# Fitting a minibinder to a pentapeptide repeat protein

The binder covers a stretch of strands and neighbouring loops on a pentapeptide repeat-containing protein from Wenyingzhuangia. This surface mixes aromatic rings, isoleucines and acidic side chains.

Target sequence: MEDYFDEVVFTHKDFLYKEFPKGEYEQCTFQNVDFLNANLTKCTFIDCDFVDCNFSNAKLRDVTFINANFSNCKMLGMHFNECNSFGFSMSFENCQLNDSSFYQVQLKGTKFVNSKLVSVDFSKADLTNAILSQCDLLNATFEQTLLVHTDFRTSVHYNINPEKNNIKGAKFSLSSVAGLLNVYKIAIDETS

Starting minibinder, 63 residues: MARKKMTPEQIRRRRDEYFAIAFAEGMDPEEAIEQVTRAMGEKPTPESLRRYRALLYEFLARQ

Backbone model:
Amino acid sequence: MEDYFDEVVFTHKDFLYKEFPKGEYEQCTFQNVDFLNANLTKCTFIDCDFVDCNFSNAKLRDVTFINANFSNCKMLGMHFNECNSFGFSMSFENCQLNDSSFYQVQLKGTKFVNSKLVSVDFSKADLTNAILSQCDLLNATFEQTLLVHTDFRTSVHYNINPEKNNIKGAKFSLSSVAGLLNVYKIAIDETS
Amino acid sequence: MARKKMTPEQIRRRRDEYFAIAFAEGMDPEEAIEQVTRAMGEKPTPESLRRYRALLYEFLARQ
Repeated sequence: MEDYFDEVVFTHKDFLYKEFPKGEYEQCTFQNVDFLNANLTKCTFIDCDFVDCNFSNAKLRDVTFINANFSNCKMLGMHFNECNSFGFSMSFENCQLNDSSFYQVQLKGTKFVNSKLVSVDFSKADLTNAILSQCDLLNATFEQTLLVHTDFRTSVHYNINPEKNNIKGAKFSLSSVAGLLNVYKIAIDETS
Repeated sequence: MARKKMTPEQIRRRRDEYFAIAFAEGMDPEEAIEQVTRAMGEKPTPESLRRYRALLYEFLARQ
């Protein structure tokens, strides 16, 4: 192991020259840190909180995320599918995840709260028991996705083909459930 | 910012957490030994796997 940080609070001042120590971070908090285009390859984050950070286009190859919590983060175009799968777990609140990939990622029980998931790839992901609360899923892709007991009741703009995804026990609001019907090319009357 | 190495106690606690994760993910003991060896940053060899098997036994004894 290279460097080890335990229970450290990092801020913008700690990375002024965008030097990101490769190593392991446990129980650390990253407040207002600029990770734009950062190379985080093989870094480990365990029980870490990221608040007001910008991760857009960061390189995630072989990054370990175990119980990583993101709040108010800009995370455009992230390739979570390149992360180490061992222990992979995280949560998102008030995050912008547009254009990111969770292709084939294990997301059981994951919480996405008040987050933008526009054009996110969830193909072949496991979202069993996940909660997507108040999320915008416009153009998000669901193909061969496990959506068993997944909670979409407060999310909008999803387009999910029930014949290509496992939706057993998934929860939807009446107001947005039409997002399951686009495959059938039916007419839905808004005024009767 | 201060850089440091993990203490032996921190290493043991990390390894215990990784064994717990492996079993929570449904791995059997032999799979857990290999995956935790890799997660701790070690190459799985007959020697490292034998050592981590002993460490698994110690973990189970503390549960």

All structures and changes in binding here come from computation, not measurement. Mutations are made in the binder, and each variant is compared with the parent sequence, meaning the best design so far.

## 1. K4R

Is the K4R variant better, worse or tied with the parent sequence?

Tied, by prediction. This loop residue forms a backbone-to-backbone hydrogen bond with target Y4. Arginine keeps both that bond and the positive charge, which may explain the tie. K4 stays.

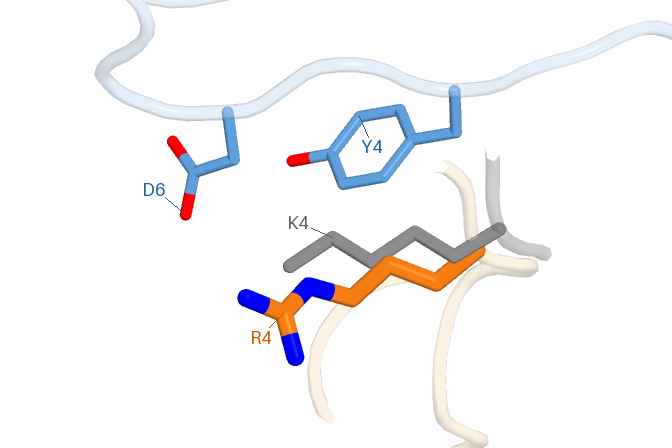
K4R with target Y4 and D6, showing the old side chain in gray, the new one in orange and target residues in blue. Each close-up shows one of several predicted models, with close polar atoms joined by dashes; the description keeps to bonds found in a majority of the models.

## 2. M1L

Does binding get worse or better with M1L?

Most likely neither, the modelling says. Binder M1, in a loop, rests against target F5 and F10, whereas leucine finds no lasting contact. That packing appears to contribute little, and the parent sequence is unchanged.

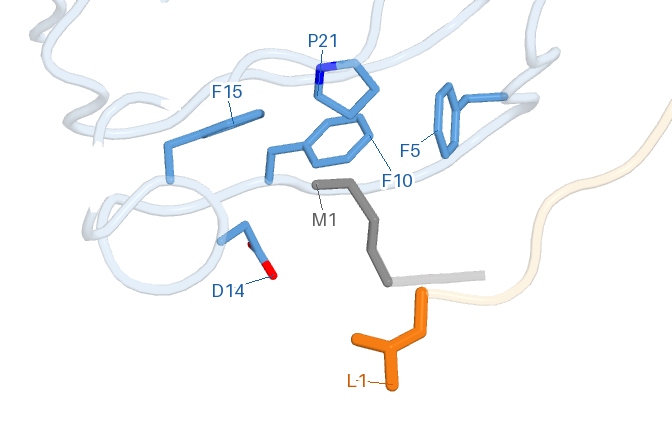
M1L with target F5, F10 and nearby residues.

## 3. E25D

Should E25D be considered a downgrade?

No, it is predicted to be a lateral move. E25 in helix 1 hydrogen-bonds to the backbone of target G87, which the shorter aspartate only grazes. The bond seems dispensable, but the mutation brings no gain and is set aside.

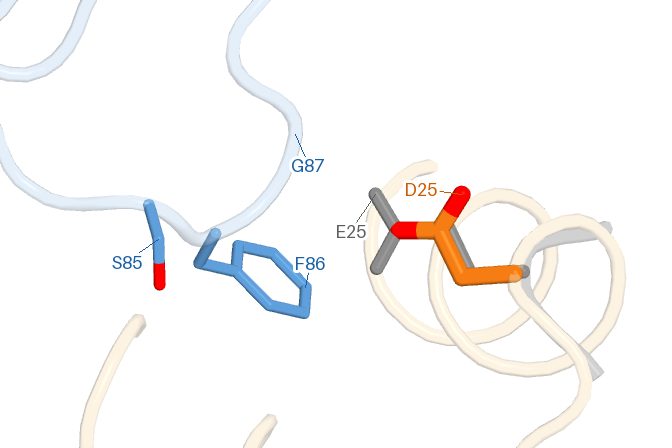
E25D with target S85, F86 and G87.

## 4. Y18L

Does the Y18L variant hold the target more tightly?

Seemingly not; its predicted grip loosens greatly. Y18 in helix 1 lies against target I46, I66 and F86. With leucine, the binder cannot be placed reliably. Leucine is hydrophobic too, but probably cannot span this patch as a broad ring does. Y18 stays.

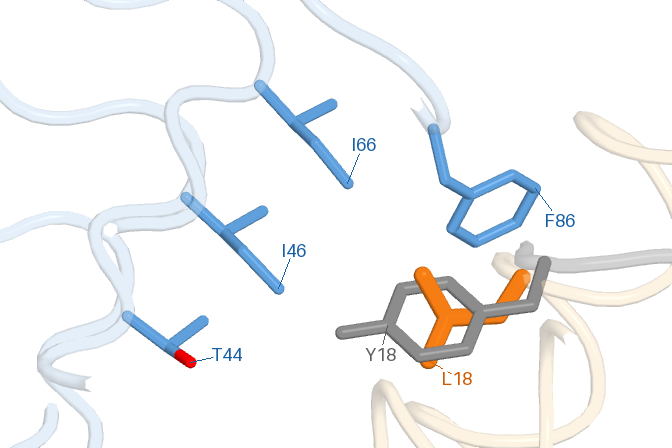
Y18L with target T44, I46, I66 and F86.

## 5. R3V

Does R3V weaken or strengthen binding?

Neither; predicted binding is steady. Loop residue R3 touches target D3 and forms a salt bridge with it. Valine keeps the contact without the charge pairing, suggesting that this bridge adds little. The parent sequence keeps R3.

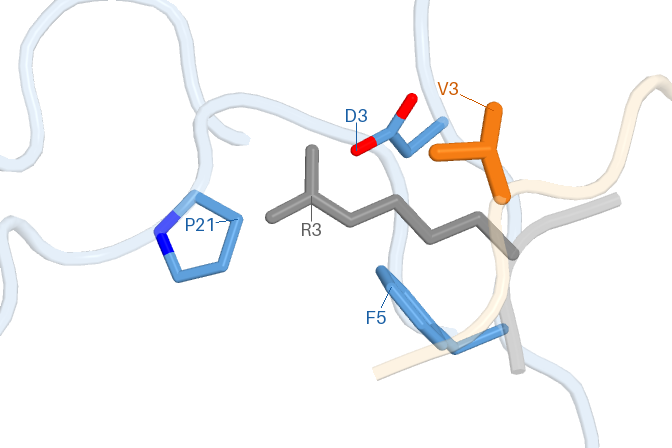
R3V with target D3, F5 and P21.

## 6. R14H

Which describes the R14H variant: better, worse or a tie?

Worse, by a wide predicted margin. R14 in helix 1 forms salt bridges with target E24 and E26 and leans on target I46. The variant has no dependable modelled position. Histidine, shorter and mostly uncharged, is presumably a poor partner for these acids, and it is dropped.

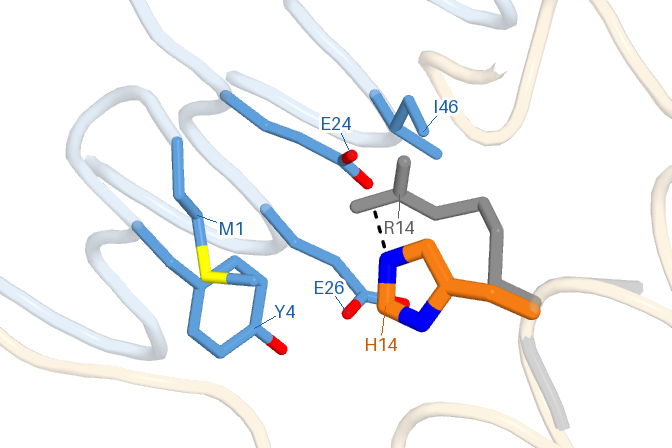
R14H with target residues including E24, E26 and I46.

## 7. M27H

Can you tell whether binding improves or declines with M27H?

It is expected to do neither. Loop residue M27 touches target F86, while histidine makes no consistent contact. Other binder residues also meet that ring, perhaps making the methionine expendable. The mutation is not kept.

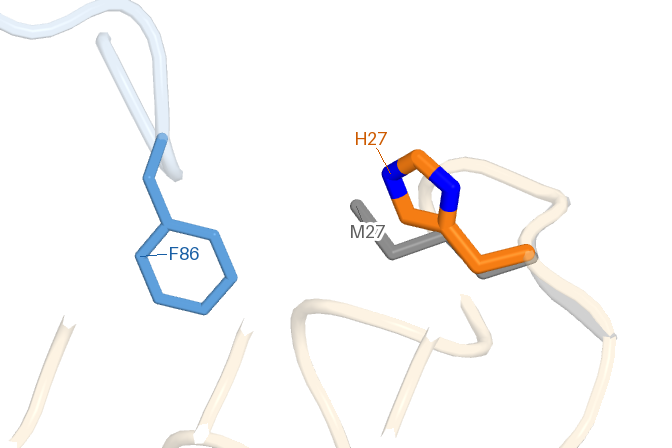
M27H with target F86.

## 8. Y18V

Is Y18V a step down from the parent sequence?

Yes, a large one in the prediction. Tyrosine covers target I46, I66 and F86, but valine leaves the binder's placement uncertain. Its small, branched side chain probably covers too little of the patch, and it also suits helices less well. Tyrosine remains.

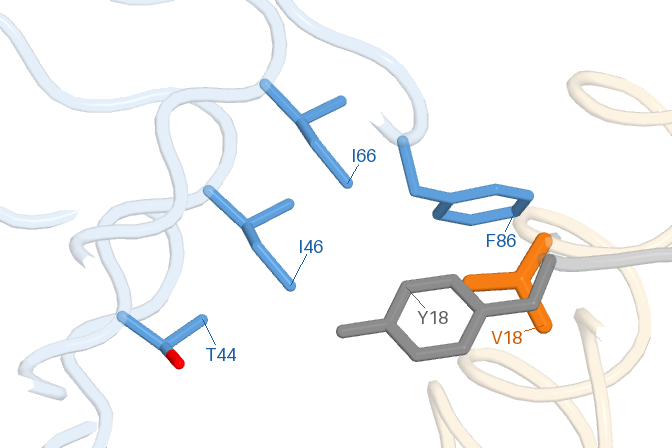
Y18V with target T44, I46, I66 and F86.

## 9. I21W

Does I21W give the binder a firmer hold?

Apparently not; the computed hold is far weaker. I21 in helix 1 nestles against target I66 and F86. No convincing bound arrangement emerges with tryptophan, whose double ring may be too bulky for the space. I21 is retained.

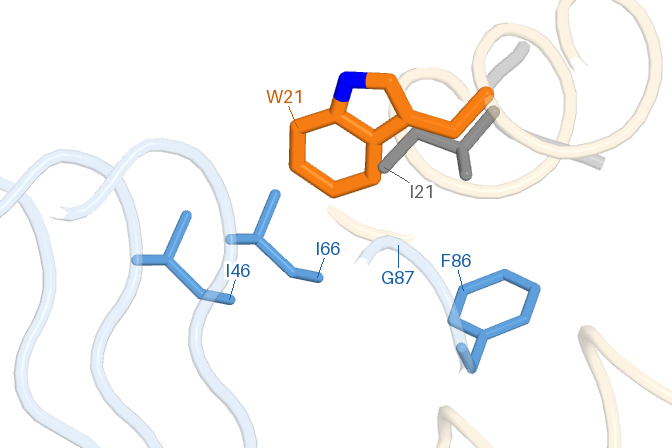
I21W with target I46, I66, F86 and G87.

## 10. R14K

Does R14K strengthen or weaken binding?

It weakens predicted binding. Arginine pairs with target E24 and E26, whereas the lysine variant yields no trustworthy complex. Charge alone therefore seems insufficient: arginine's flat, forked tip may engage both acids in a way that lysine's single amino group cannot. R14 stays.

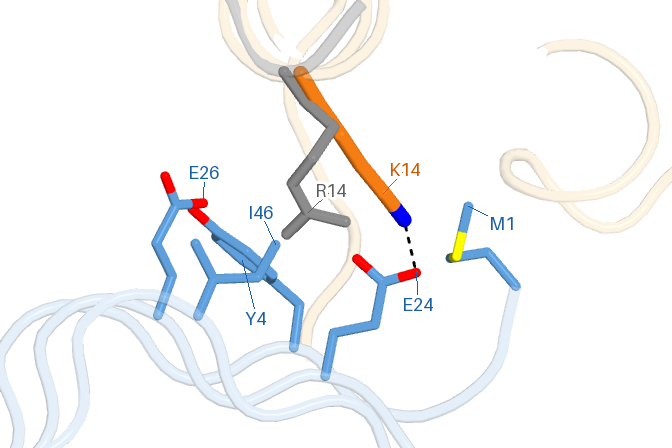
R14K with target residues including E24, E26 and I46.

## 11. Y18D

Would you tag the Y18D variant as better, worse or tied?

Far worse, as computed. Tyrosine's packing against target I46, I66 and F86 gives way to an unresolved binding position. Aspartate removes the ring and offers a charge to a hydrophobic patch, both plausible costs. It is discarded.

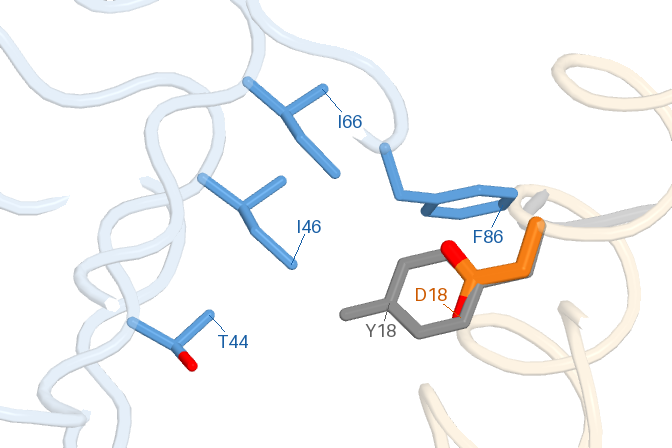
Y18D laid onto the parent sequence's pose, with target T44, I46, I66 and F86.

## 12. A39S

Does binding get worse or better with A39S?

Better, according to the prediction. Alanine and serine at this helix 2 position both touch target F86, and binder A22 now meets that ring too. A subtle repacking may be responsible, since no hydrogen bond to the target appears for the new hydroxyl. A39S joins the parent sequence.

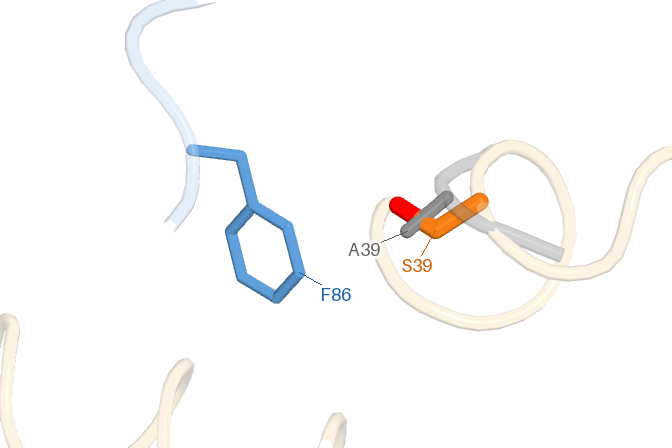
A39S with target F86.

## 13. R14Q

Should R14Q count as a downgrade from the parent sequence?

Yes, a predicted downgrade. Glutamine still lies against target I46 and hydrogen-bonds to target E24, but the salt bridges with target E24 and E26 are gone. A neutral hydrogen bond apparently cannot replace them, so arginine remains.

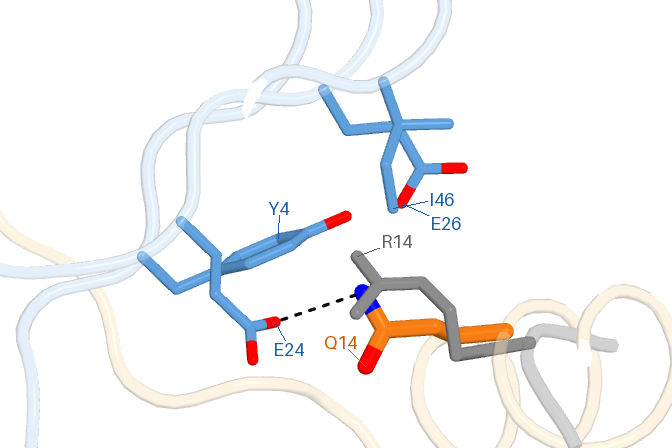
R14Q with target Y4, E24, E26 and I46.

## 14. E17R

Does the E17R variant grip the target more tightly?

Seemingly yes, as modelled. E17 in helix 1 puts a negative charge near target E26 and D47. Arginine instead forms a salt bridge with target D47, probably turning repulsion into attraction. E17R is carried forward alongside A39S.

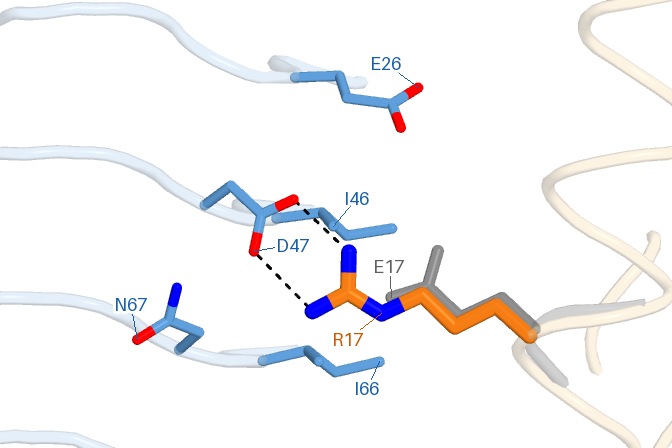
E17R with target E26, D47 and nearby residues.

## 15. Y57D

Does Y57D weaken or strengthen binding?

It strengthens predicted binding. Position 57 lies in helix 3, where neither tyrosine nor aspartate keeps any contact with the target, so the contacts do not explain the gain. Y57D enters the parent sequence.

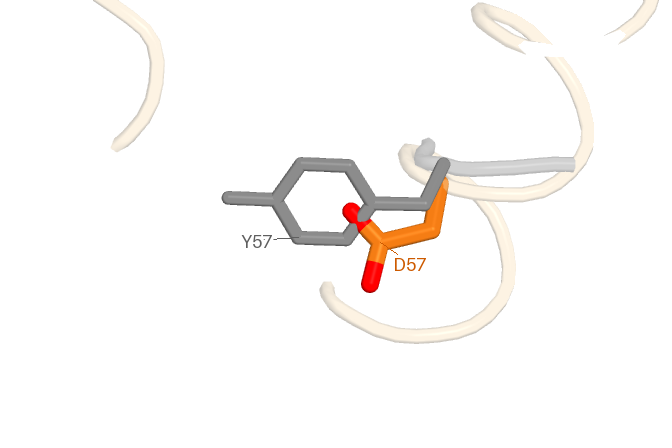
Y57D, with no target residue close enough to be drawn.

## 16. A22R

Is the A22R variant better, worse or a tie?

Much worse, by prediction. Like alanine, arginine at this helix 1 position touches target F86, but contacts change elsewhere. Binder K4 and E25 lose their hydrogen bonds to target Y4 and G87, respectively, and binder Y18 parts from target I66. Binder R13 gains a hydrogen bond to target Y4 and salt bridges with target D6 and E26.

The long side chain probably shifts the binder, at a cost the new polar contacts do not repay. A22 stays.

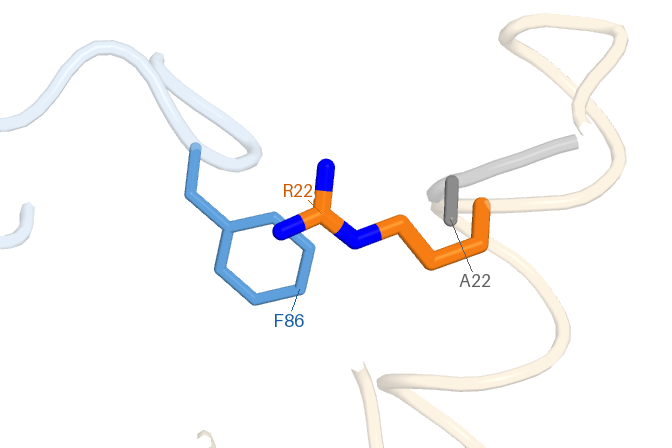
A22R with target F86.

## 17. K4R

On the current parent sequence, does binding get worse or better with K4R?

Most likely neither; the prediction is about level. The loop's backbone hydrogen bond with target Y4 persists. Binder K5 now touches target M1, with no evident benefit, and the mutation is left out.

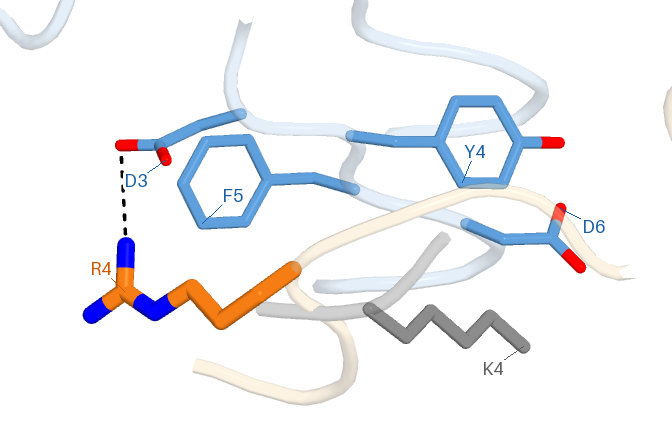
K4R with target D3, Y4, F5 and D6.

## What the target wants from a binder

The best design carries A39S, E17R and Y57D. It is predicted to bind far better than the starting design, with a confidently modelled interface.

Final sequence: MARKKMTPEQIRRRRDRYFAIAFAEGMDPEEAIEQVTRSMGEKPTPESLRRYRALLDEFLARQ

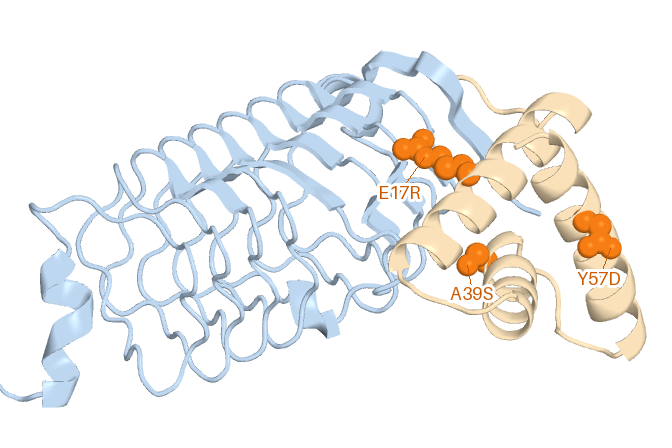
The whole final complex, with the target in pale blue, the binder in pale orange and the E17R, A39S and Y57D side chains as orange spheres.

The predictions favor an interface carried by helix 1. Against target I46, I66 and F86, they favor a broad aromatic side chain at binder position 18, a medium hydrophobic one at 21 and a small one at 22. Facing target E24, E26 and D47, they favor arginine at binder positions 14 and 17. Serine at 39 and aspartate at 57 are also preferred, for less clear reasons, while binder positions 1, 3, 4, 25 and 27 tolerate the mutations tried.

The predictions argue against trading the binder's Y18 for a smaller aliphatic or acidic residue, adding much bulk at 21 or 22, leaving a negative charge at 17, or replacing R14, even with lysine.